The target is a bacterial DUF4387 domain-containing protein: MSQTLADIAPVIRSKNAGPTLLTIDVMFKDSAAYRRGLAAVTRDTVAKLYGLEPGAVKLAPYPPALALKITIPRLVTAGSPGDRDVYGAQQHAPLLTVPA

The starting antibody Fv, with heavy (HC) and light (LC) chains each numbered sequentially: VH: EVQLQQSGAEVVRSGASVKLSCTASGFLSSLLGIHWVKQRPEKGLEWIGWIQPGGSTTYVPKFQGKATMTADTSSNTAYLQLSSLTSEDTAVYYCNAFSLEDEGLKQYWGQGTLVTVSA VL: DIVMTQSQKFMSTSVGDRVSITCKASQNVDDALAWYQQKPGQSPKLMIYSASTRLTGVPDRFTGSGSGTDFTLTISNMQSEDLADYFCQQSYDDSQTFGAGTKLELK

Here is the predicted structure of the unmutated complex.
């Protein structure tokens, strides 16, 4: 029985960062969860989940808040005709099942 | 701009309890939780713990049983209750929070609440 | 608990000086080290996290360095507004311990 990112991070939220970028904030329940989450959430893992090159993934840890910010490009510009999630609020879902 | 406003100073008797408040001028749920920090002049700063969005809490072991953190999202207020007060509990208590903005980590501090425990 | 030791309780300095404040952890904390500034009558302010990362708005005369157990906060070209108490804090484990602080004073 393995834990997932959703099991160790009570808050995972996405939002737009301008029209071409998406940010995903991950807030961990404690310091041990934070260290496990940082080990599990790599550029390669995120890139694979979102169909990106690893170099397009930015990971920024924030230890005082036990948080990680993931920044990736949107494949569909926010507010364009192909956009099914204008505010970017539902695009963190692939991360919920990442083994941690 | 988000501000954290703490309740006023307290003088309470030994053995009693006190409940301190910390009210956010914005939505409490937009913050990455509320941290509580104790400061005594000779002892410096001590992290008590934090309450996360959604209500989960983490306490330093020495404060388990002493401190109880709660939050009320409808009033955007976090609470710190201190029980079985002794002179060791005389201190200034701060609430602290963070948010993640496009330009990075932002911090917010309450002004501090002095608790004085009388014999 | 991880003990954070700031060996200098007080440091006398002058405007324009280069000041180094040290912090030693009792065990490895990787880079999970923060520096706080506190002026009299004010709340603490986070200045540096992850050992060396300045928050937006913190002047670049503040430099954090070190990893593992030995950490340093350096203030180059010290200014009068930099006179304060400085605390280190580890966030490696949930004790999140502070050092006892170092107070900068004018000579």
């Amino acid at each position: 029985m393995s834990q997932t990112l959703a099991d160790i991070a009570p808050v995972i939220r996405s939002k737009n960062a301008g029209p071409t970028l998406l940010t995903i904030d991950v807030m961990f329940k404690d310091s041990a969860a934070y260290r496990r989450g940082l080990a599990a959430v790599t550029r390669d893992t995120v890139a694979k989940l979102y169909g990106l090159e690893p170099g397009a993934v930015k990971l920024a840890p924030y230890p005082p808040a036990l948080a990680l910010k993931i920044t990736i490009p949107r494949l569909v510009t926010a507010g364009s005709p192909g956009d099914r999630d204008v505010y970017g609020a539902q695009q963190h879902a692939p991360l919920l099942t990442v083994p941690a | 701009e988000v501000q954290l406003q703490q309740s006023g100073a307290e003088v309470v008797r030994s053995g009693a309890s006190v409940k301190l408040s910390c009210t956010a001028s914005g939505f409490l749920s937009s913050l990455l939780g509320i941290h509580w920090v104790k400061q005594r002049p000779e002892k410096g700063l001590e992290w008590i713990g934090w309450i996360q969005p959604g209500g989960s809490t983490t306490y330093v072991p020495k404060f388990q049983g002493k401190a109880t953190m709660t939050a009320d999202t409808s009033s955007n207020t976090a609470y710190l209750q201190l029980s079985s007060l002794t002179s060791e509990d005389t201190a200034v208590y701060y609430c602290n929070a963070f948010s993640l903005e496009d330009e990075g980590l932002k911090q917010y501090w309450g002004q501090g609440t002095l608790v004085t425990v009388s014999a | 608990d991880i003990v954070m030791t700031q060996s200098q309780k007080f440091m006398s300095t002058s405007v324009g000086d280069r000041v180094s404040i040290t912090c030693k952890a009792s065990q490895n904390v990787d880079d999970a080290l923060a520096w706080y500034q506190q002026k009299p009558g004010q709340s603490p302010k986070l200045m540096i996290y992850s050992a060396s990362t300045r928050l937006t708005g913190v002047p670049d005369r503040f430099t954090g360095s070190g990893s593992g157990t030995d950490f340093t906060l350096t203030i180059s070209n010290m200014q009068s507004e930099d006179l304060a108490d400085y605390f280190c804090q580890q966030s490696y484990d949930d004790s999140q311990t502070f050092g006892a602080g170092t107070k900068l004073e004018l000579k």

Every structure and binding change here comes from a model's prediction, not from measurement.

Does HC Q52L loosen the binder's hold on the target?

Prediction: No, the hold becomes firmer. In CDR-H2, HC Gln52 hydrogen-bonds to the target's Phe28 backbone and lies against its Lys29. Leucine trades these contacts for packing on target Pro10, whose nonpolar ring plausibly suits it. HC Trp50 gains a bond to the target's Lys29 backbone, while HC Asp102 loses a salt bridge to target Lys15. This design becomes the reference, the best so far, on which further mutations are made.

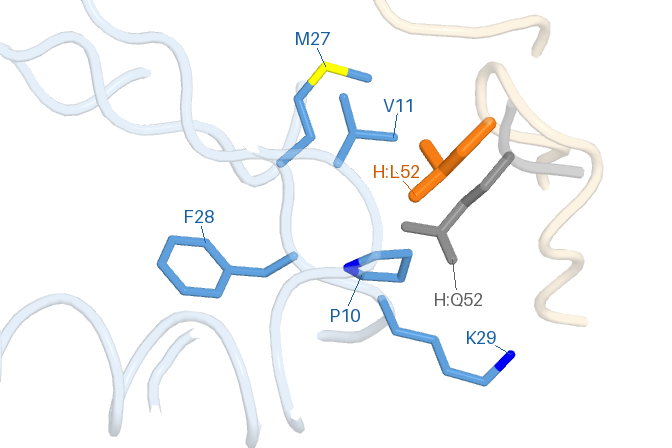
HC Q52L near target Pro10, Phe28 and Lys29, with the old side chain gray, the new one orange and the target blue. In every panel, a dashed line is a polar contact in that particular model; some don't hold up in repeat predictions, and the text doesn't count them.

Does HC S56A make the binder stick better?

Prediction: No, binding stays roughly where it was. Serine and alanine at this CDR-H2 position both rest on target Pro10, so the hydroxyl seems dispensable. The reference is unchanged.

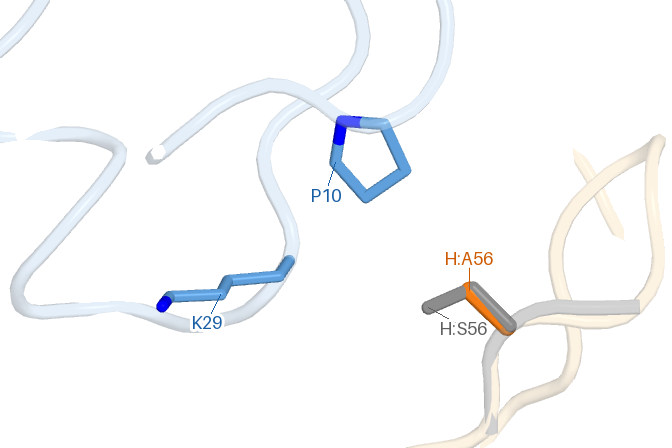
HC S56A near target Pro10 and Lys29.

Is the HC E101R/L105I variant the better binder?

Prediction: No, it is comparable. HC position 101 in CDR-H3 only grazes target Lys69 with either charge, which may explain why the reversal is tolerated. HC Ile105 keeps leucine's contact with target Tyr62 but misses Pro64. Neither mutation is kept.

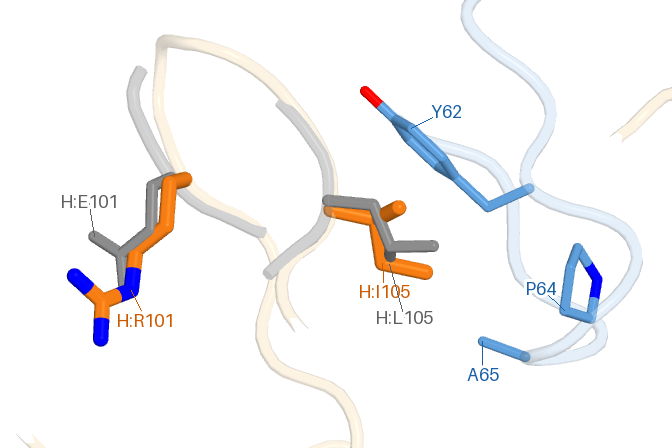
HC E101R/L105I with target Tyr62, Pro64 and Ala65.

Is HC G54N/S56T an improvement on the reference?

Prediction: Yes, an improvement. HC Gly54 has no lasting contact, whereas asparagine hydrogen-bonds to the target's Pro10 backbone and packs against Pro10 and Val11. HC Thr56 stays on that proline, and HC Pro53 leaves the valine. The new bond is a plausible benefit, though neither mutation is tested alone. Both enter the reference.

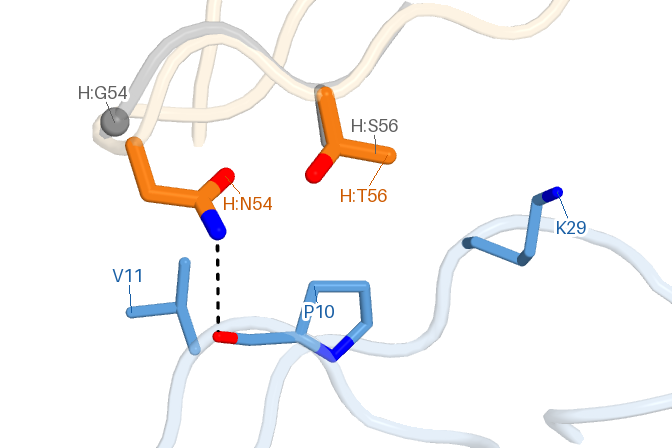
HC G54N/S56T near target Pro10, Val11 and Lys29.

How does HC L31A/F98I stack up against the reference?

Prediction: Behind it. In CDR-H1, HC position 31 bonds to target Arg13 through its backbone, which alanine preserves. In CDR-H3, HC Phe98 covers Pro64 and Ala65 on a target helix, but isoleucine reaches only Ala65, and HC Leu105 also loses that proline. Thinner coverage of the helix may be the cost, and the pair is dropped.

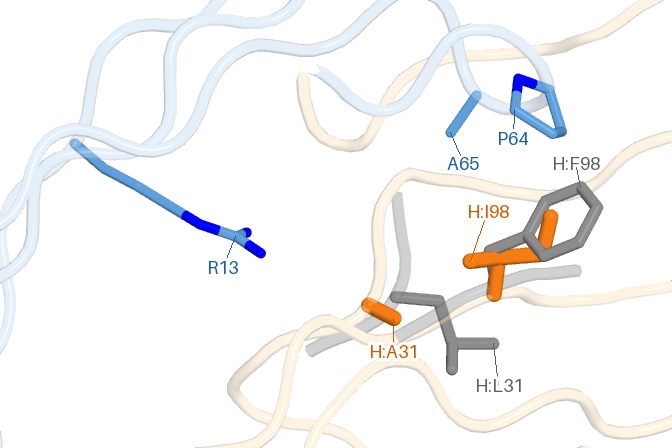
HC L31A/F98I with target Arg13, Pro64 and Ala65.

What does HC E103D/LC S91H do to affinity?

Prediction: Nothing meaningful. Neither acid at HC position 103 keeps a contact with the target. In CDR-L3, LC Ser91 has a backbone bond to target Ser31, which histidine exchanges for packing on target Pro63. LC Gln96 also loses its bond to that serine. Gains and losses may offset each other, and the reference stands.

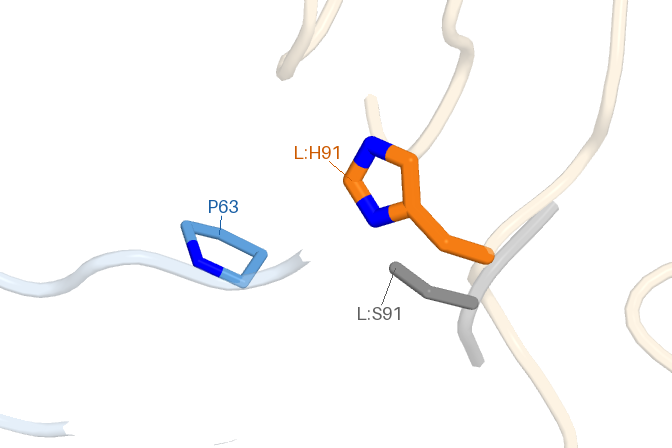
LC S91H beside target Pro63.

Does HC T56D/LC D94Q weaken the binder's grip?

Prediction: Yes, greatly. LC Asp94 in CDR-L3 hydrogen-bonds to both the backbone and side chain of target Ser31, despite sitting near the like-charged target Asp30. Glutamine removes that charge but scarcely meets either residue, perhaps being too long. HC Asp56 still touches target Pro10, but HC Asn54 loses its bond and packing there. Either mutation could be responsible, and neither is kept.

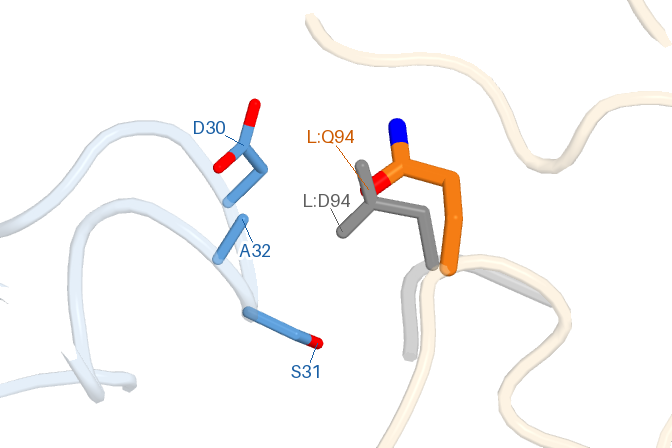
LC D94Q near target Asp30, Ser31 and Ala32.

Does HC T58F help the binder stick?

Prediction: No, it makes binding worse. HC Thr58 in CDR-H2 hydrogen-bonds to the target's Lys29 backbone. Phenylalanine has no hydroxyl to offer and lies against target Asp30 instead, while LC Asp94 loses a bond to target Ser31. This lone mutation suggests that the target loop favors a small polar partner here, so threonine stays.

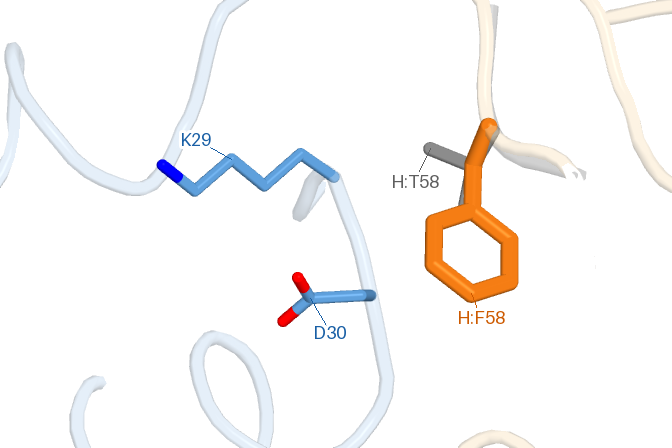
HC T58F beside target Lys29 and Asp30.

Does HC P53W/N54M give the better binder?

Prediction: No, a worse one. HC Pro53 rests on target Met27, and HC Asn54 engages target Pro10 and Val11. Neither larger replacement settles against the target, and HC Leu31 loses its bond to target Arg13. The extra bulk may fit this part of CDR-H2 poorly, and the reference stands.

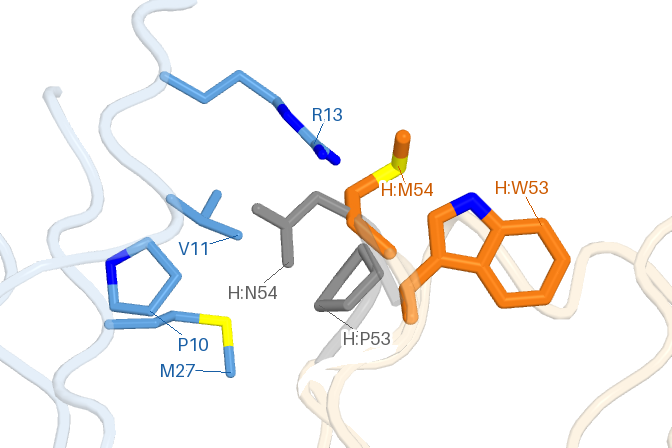
HC P53W/N54M with target Pro10, Val11, Arg13 and Met27.

Does HC S29Y/N54I improve on the reference?

Prediction: No, it is a step backward. HC Tyr29 in CDR-H1 retains serine's backbone bond to target Arg13. HC Ile54 packs on target Pro10 and Val11 as asparagine does, but cannot bond to the proline's backbone. Packing alone may be insufficient here, although the tyrosine could also contribute. Both mutations are set aside.

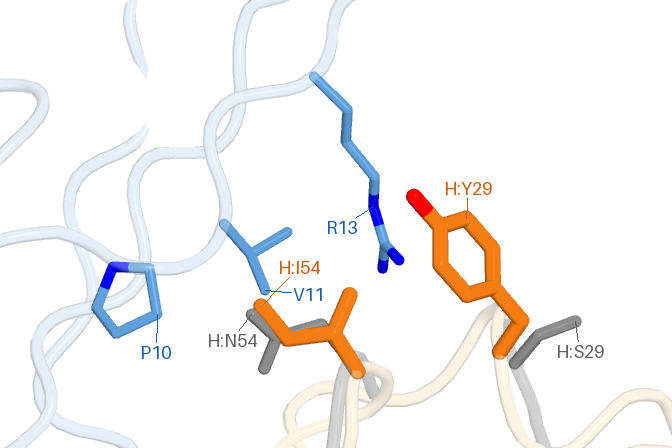
HC S29Y/N54I with target Pro10, Val11 and Arg13.

Where does HC L52Q/T56S stand relative to the reference?

Prediction: Behind it. Both positions return to their starting residues and stop packing on target Pro10. HC Gln52 regains its bond to the target's Phe28 backbone, but HC Asn54 and HC Leu31 lose theirs to target Pro10 and Arg13. Packing around the proline may help position the asparagine. Leucine and threonine remain in the reference.

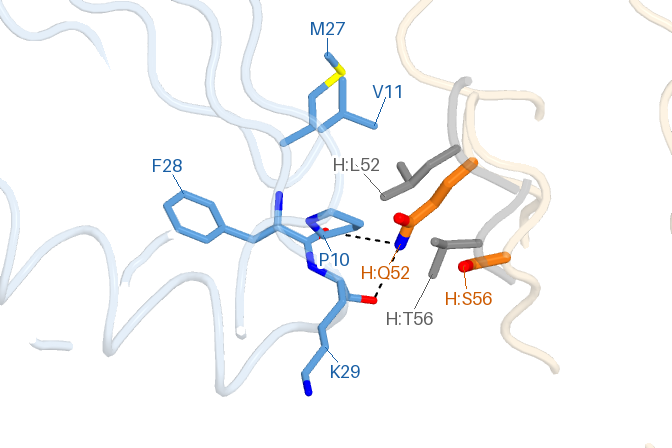
HC L52Q/T56S near target Pro10, Val11 and Phe28.

How does HC E101G/LC Y92N affect affinity?

Prediction: Affinity holds steady. HC Gly101 brushes target Lys69 as lightly as glutamate does. In CDR-L3, LC Asn92 gives up tyrosine's packing on target Arg35 but keeps the backbone bond to it, suggesting that the ring is not essential. The reference is unchanged.

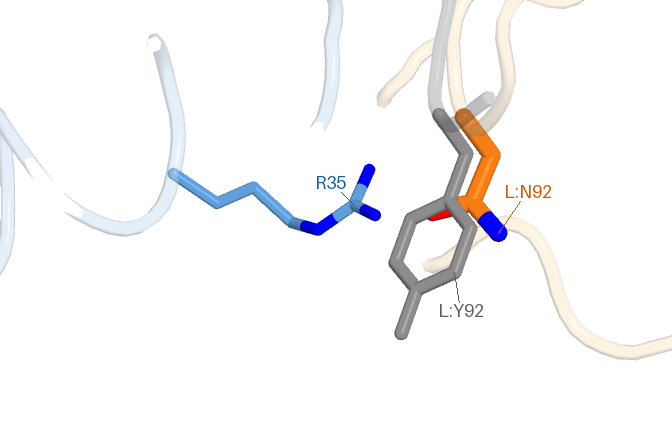
LC Y92N beside target Arg35.

Does HC L31I/E101L reduce the hold on the target?

Prediction: No, the hold is about the same. HC Ile31 keeps the backbone bond to target Arg13, and HC Leu101 forms one to target Lys69. Such bonds need no particular side chain, which may explain the tolerance, although some nearby packing is lost. Neither mutation is carried forward.

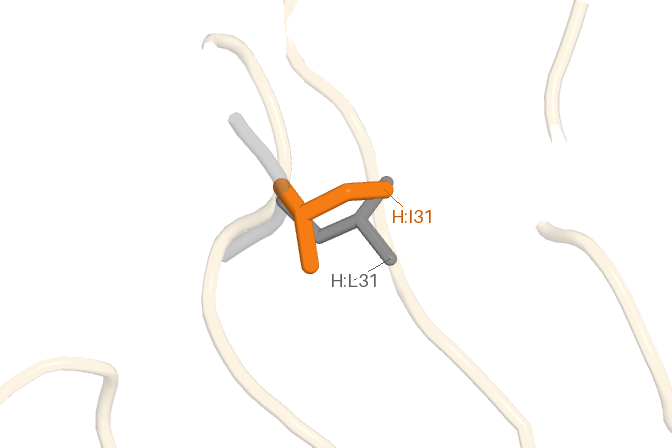
HC L31I, with no target residue close enough to be drawn.

Does HC S30R/F98D make the binder stick more tightly?

Prediction: No, binding worsens. HC Ser30 in CDR-H1 only skims target Arg13. Arginine gains a backbone bond there but brings positive charge close to target Lys15. HC Asp98 loses phenylalanine's contact with target Pro64 and puts an acid against the nonpolar target Ala65. Both changes could be unfavorable, and both are dropped.

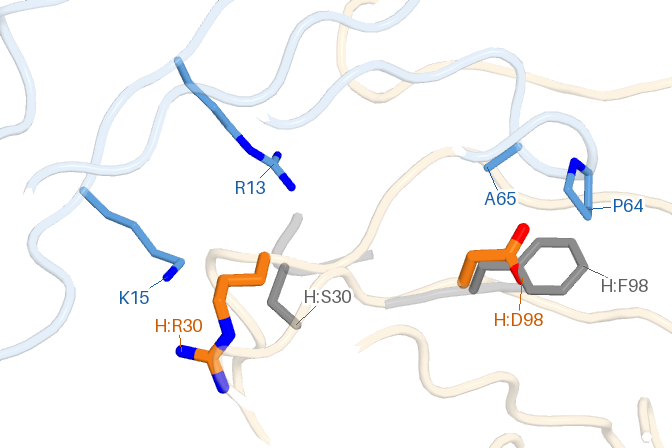
HC S30R/F98D with target Arg13, Lys15, Pro64 and Ala65.

Is the LC A32L/D94N variant the stronger binder?

Prediction: Yes, it is stronger. LC Ala32 in CDR-L1 makes no steady contact, while leucine reaches target Arg35 and Pro63. LC Asn94, similar in size to aspartate, keeps both bonds to target Ser31 without a negative charge beside target Asp30. Added packing and reduced repulsion may both help, though their shares cannot be separated. This design becomes the reference.

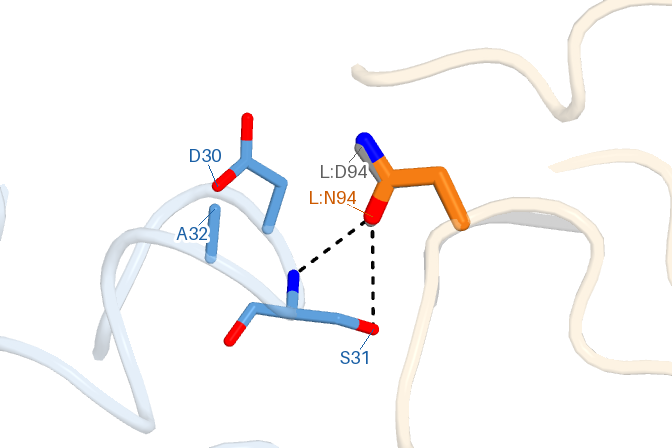
LC D94N near target Asp30, Ser31 and Ala32.

Is HC L100V an advance on the reference?

Prediction: No, it is roughly equal. Valine at this CDR-H3 position packs on target Tyr62 and Lys69 just as leucine does, so a shorter nonpolar side chain appears sufficient. The reference keeps leucine.

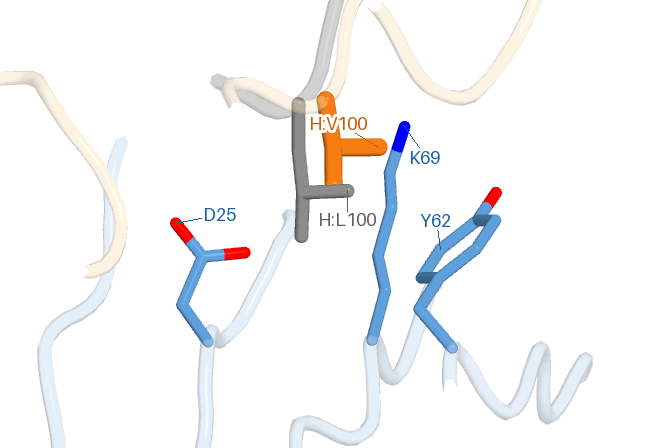
HC L100V with target Asp25, Tyr62 and Lys69.

How does HC T58K/L105V compare with the reference?

Prediction: Far behind it. HC Lys58 lies against target Asp30 without forming a salt bridge and forfeits threonine's bond to the target's Lys29 backbone. HC Trp50 loses its bond there too. HC Val105 keeps target Tyr62, but both it and HC Phe98 lose target Pro64. The earlier results with HC T58F and E101R/L105I make HC position 58 the likelier cause, though this pair cannot prove it. Neither mutation is kept.

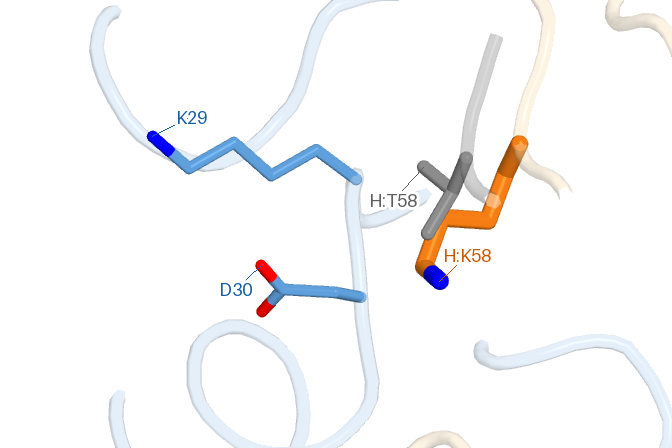
HC T58K beside target Lys29 and Asp30.

The best design overall combines HC Q52L/G54N/S56T with LC A32L/D94N and is predicted to bind far better than the starting antibody: VH: EVQLQQSGAEVVRSGASVKLSCTASGFLSSLLGIHWVKQRPEKGLEWIGWILPNGTTTYVPKFQGKATMTADTSSNTAYLQLSSLTSEDTAVYYCNAFSLEDEGLKQYWGQGTLVTVSA VL: DIVMTQSQKFMSTSVGDRVSITCKASQNVDDLLAWYQQKPGQSPKLMIYSASTRLTGVPDRFTGSGSGTDFTLTISNMQSEDLADYFCQQSYDNSQTFGAGTKLELK

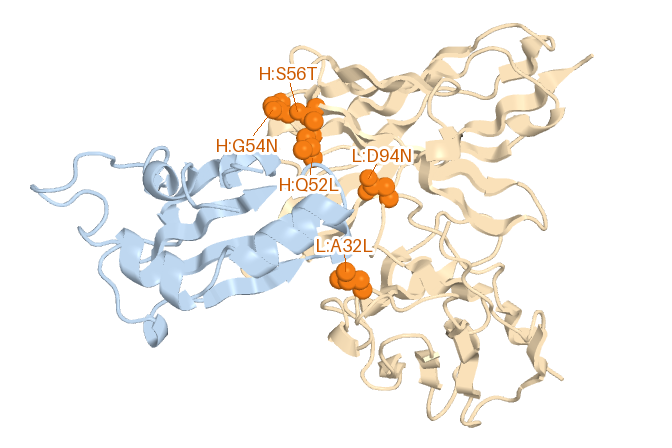
The whole final complex, with the target pale blue, the binder pale orange and the side chains that differ from the start as orange spheres.

The predictions favor a CDR-H2 that fits around target Pro10 and Val11, with nonpolar HC Leu52, hydrogen-bonding HC Asn54 and a small uncharged residue at HC position 56. They also favor HC Thr58, which joins HC Trp50 in bonding to the target's Lys29 backbone. Only HC positions 52 and 58 show an effect when mutated alone, so the other gains and losses are read from pairs.

The target's patch from Tyr62 to Ala65 appears to want aromatic and aliphatic cover, supplied by HC Phe98, HC Leu100, HC Leu105, LC Tyr49 and LC Leu32. Beside target Asp30 and Ser31, a short, neutral hydrogen-bonding side chain such as LC Asn94 is favored. Target Arg13 is held by the CDR-H1 backbone, and HC position 101 accepts very different side chains.

The predictions argue against large side chains at HC positions 53 and 58, purely nonpolar ones at HC position 54, and giving up the ring at HC position 98. More tentatively, they discourage a longer side chain at LC position 94 and like charges beside target Lys15 or Asp30.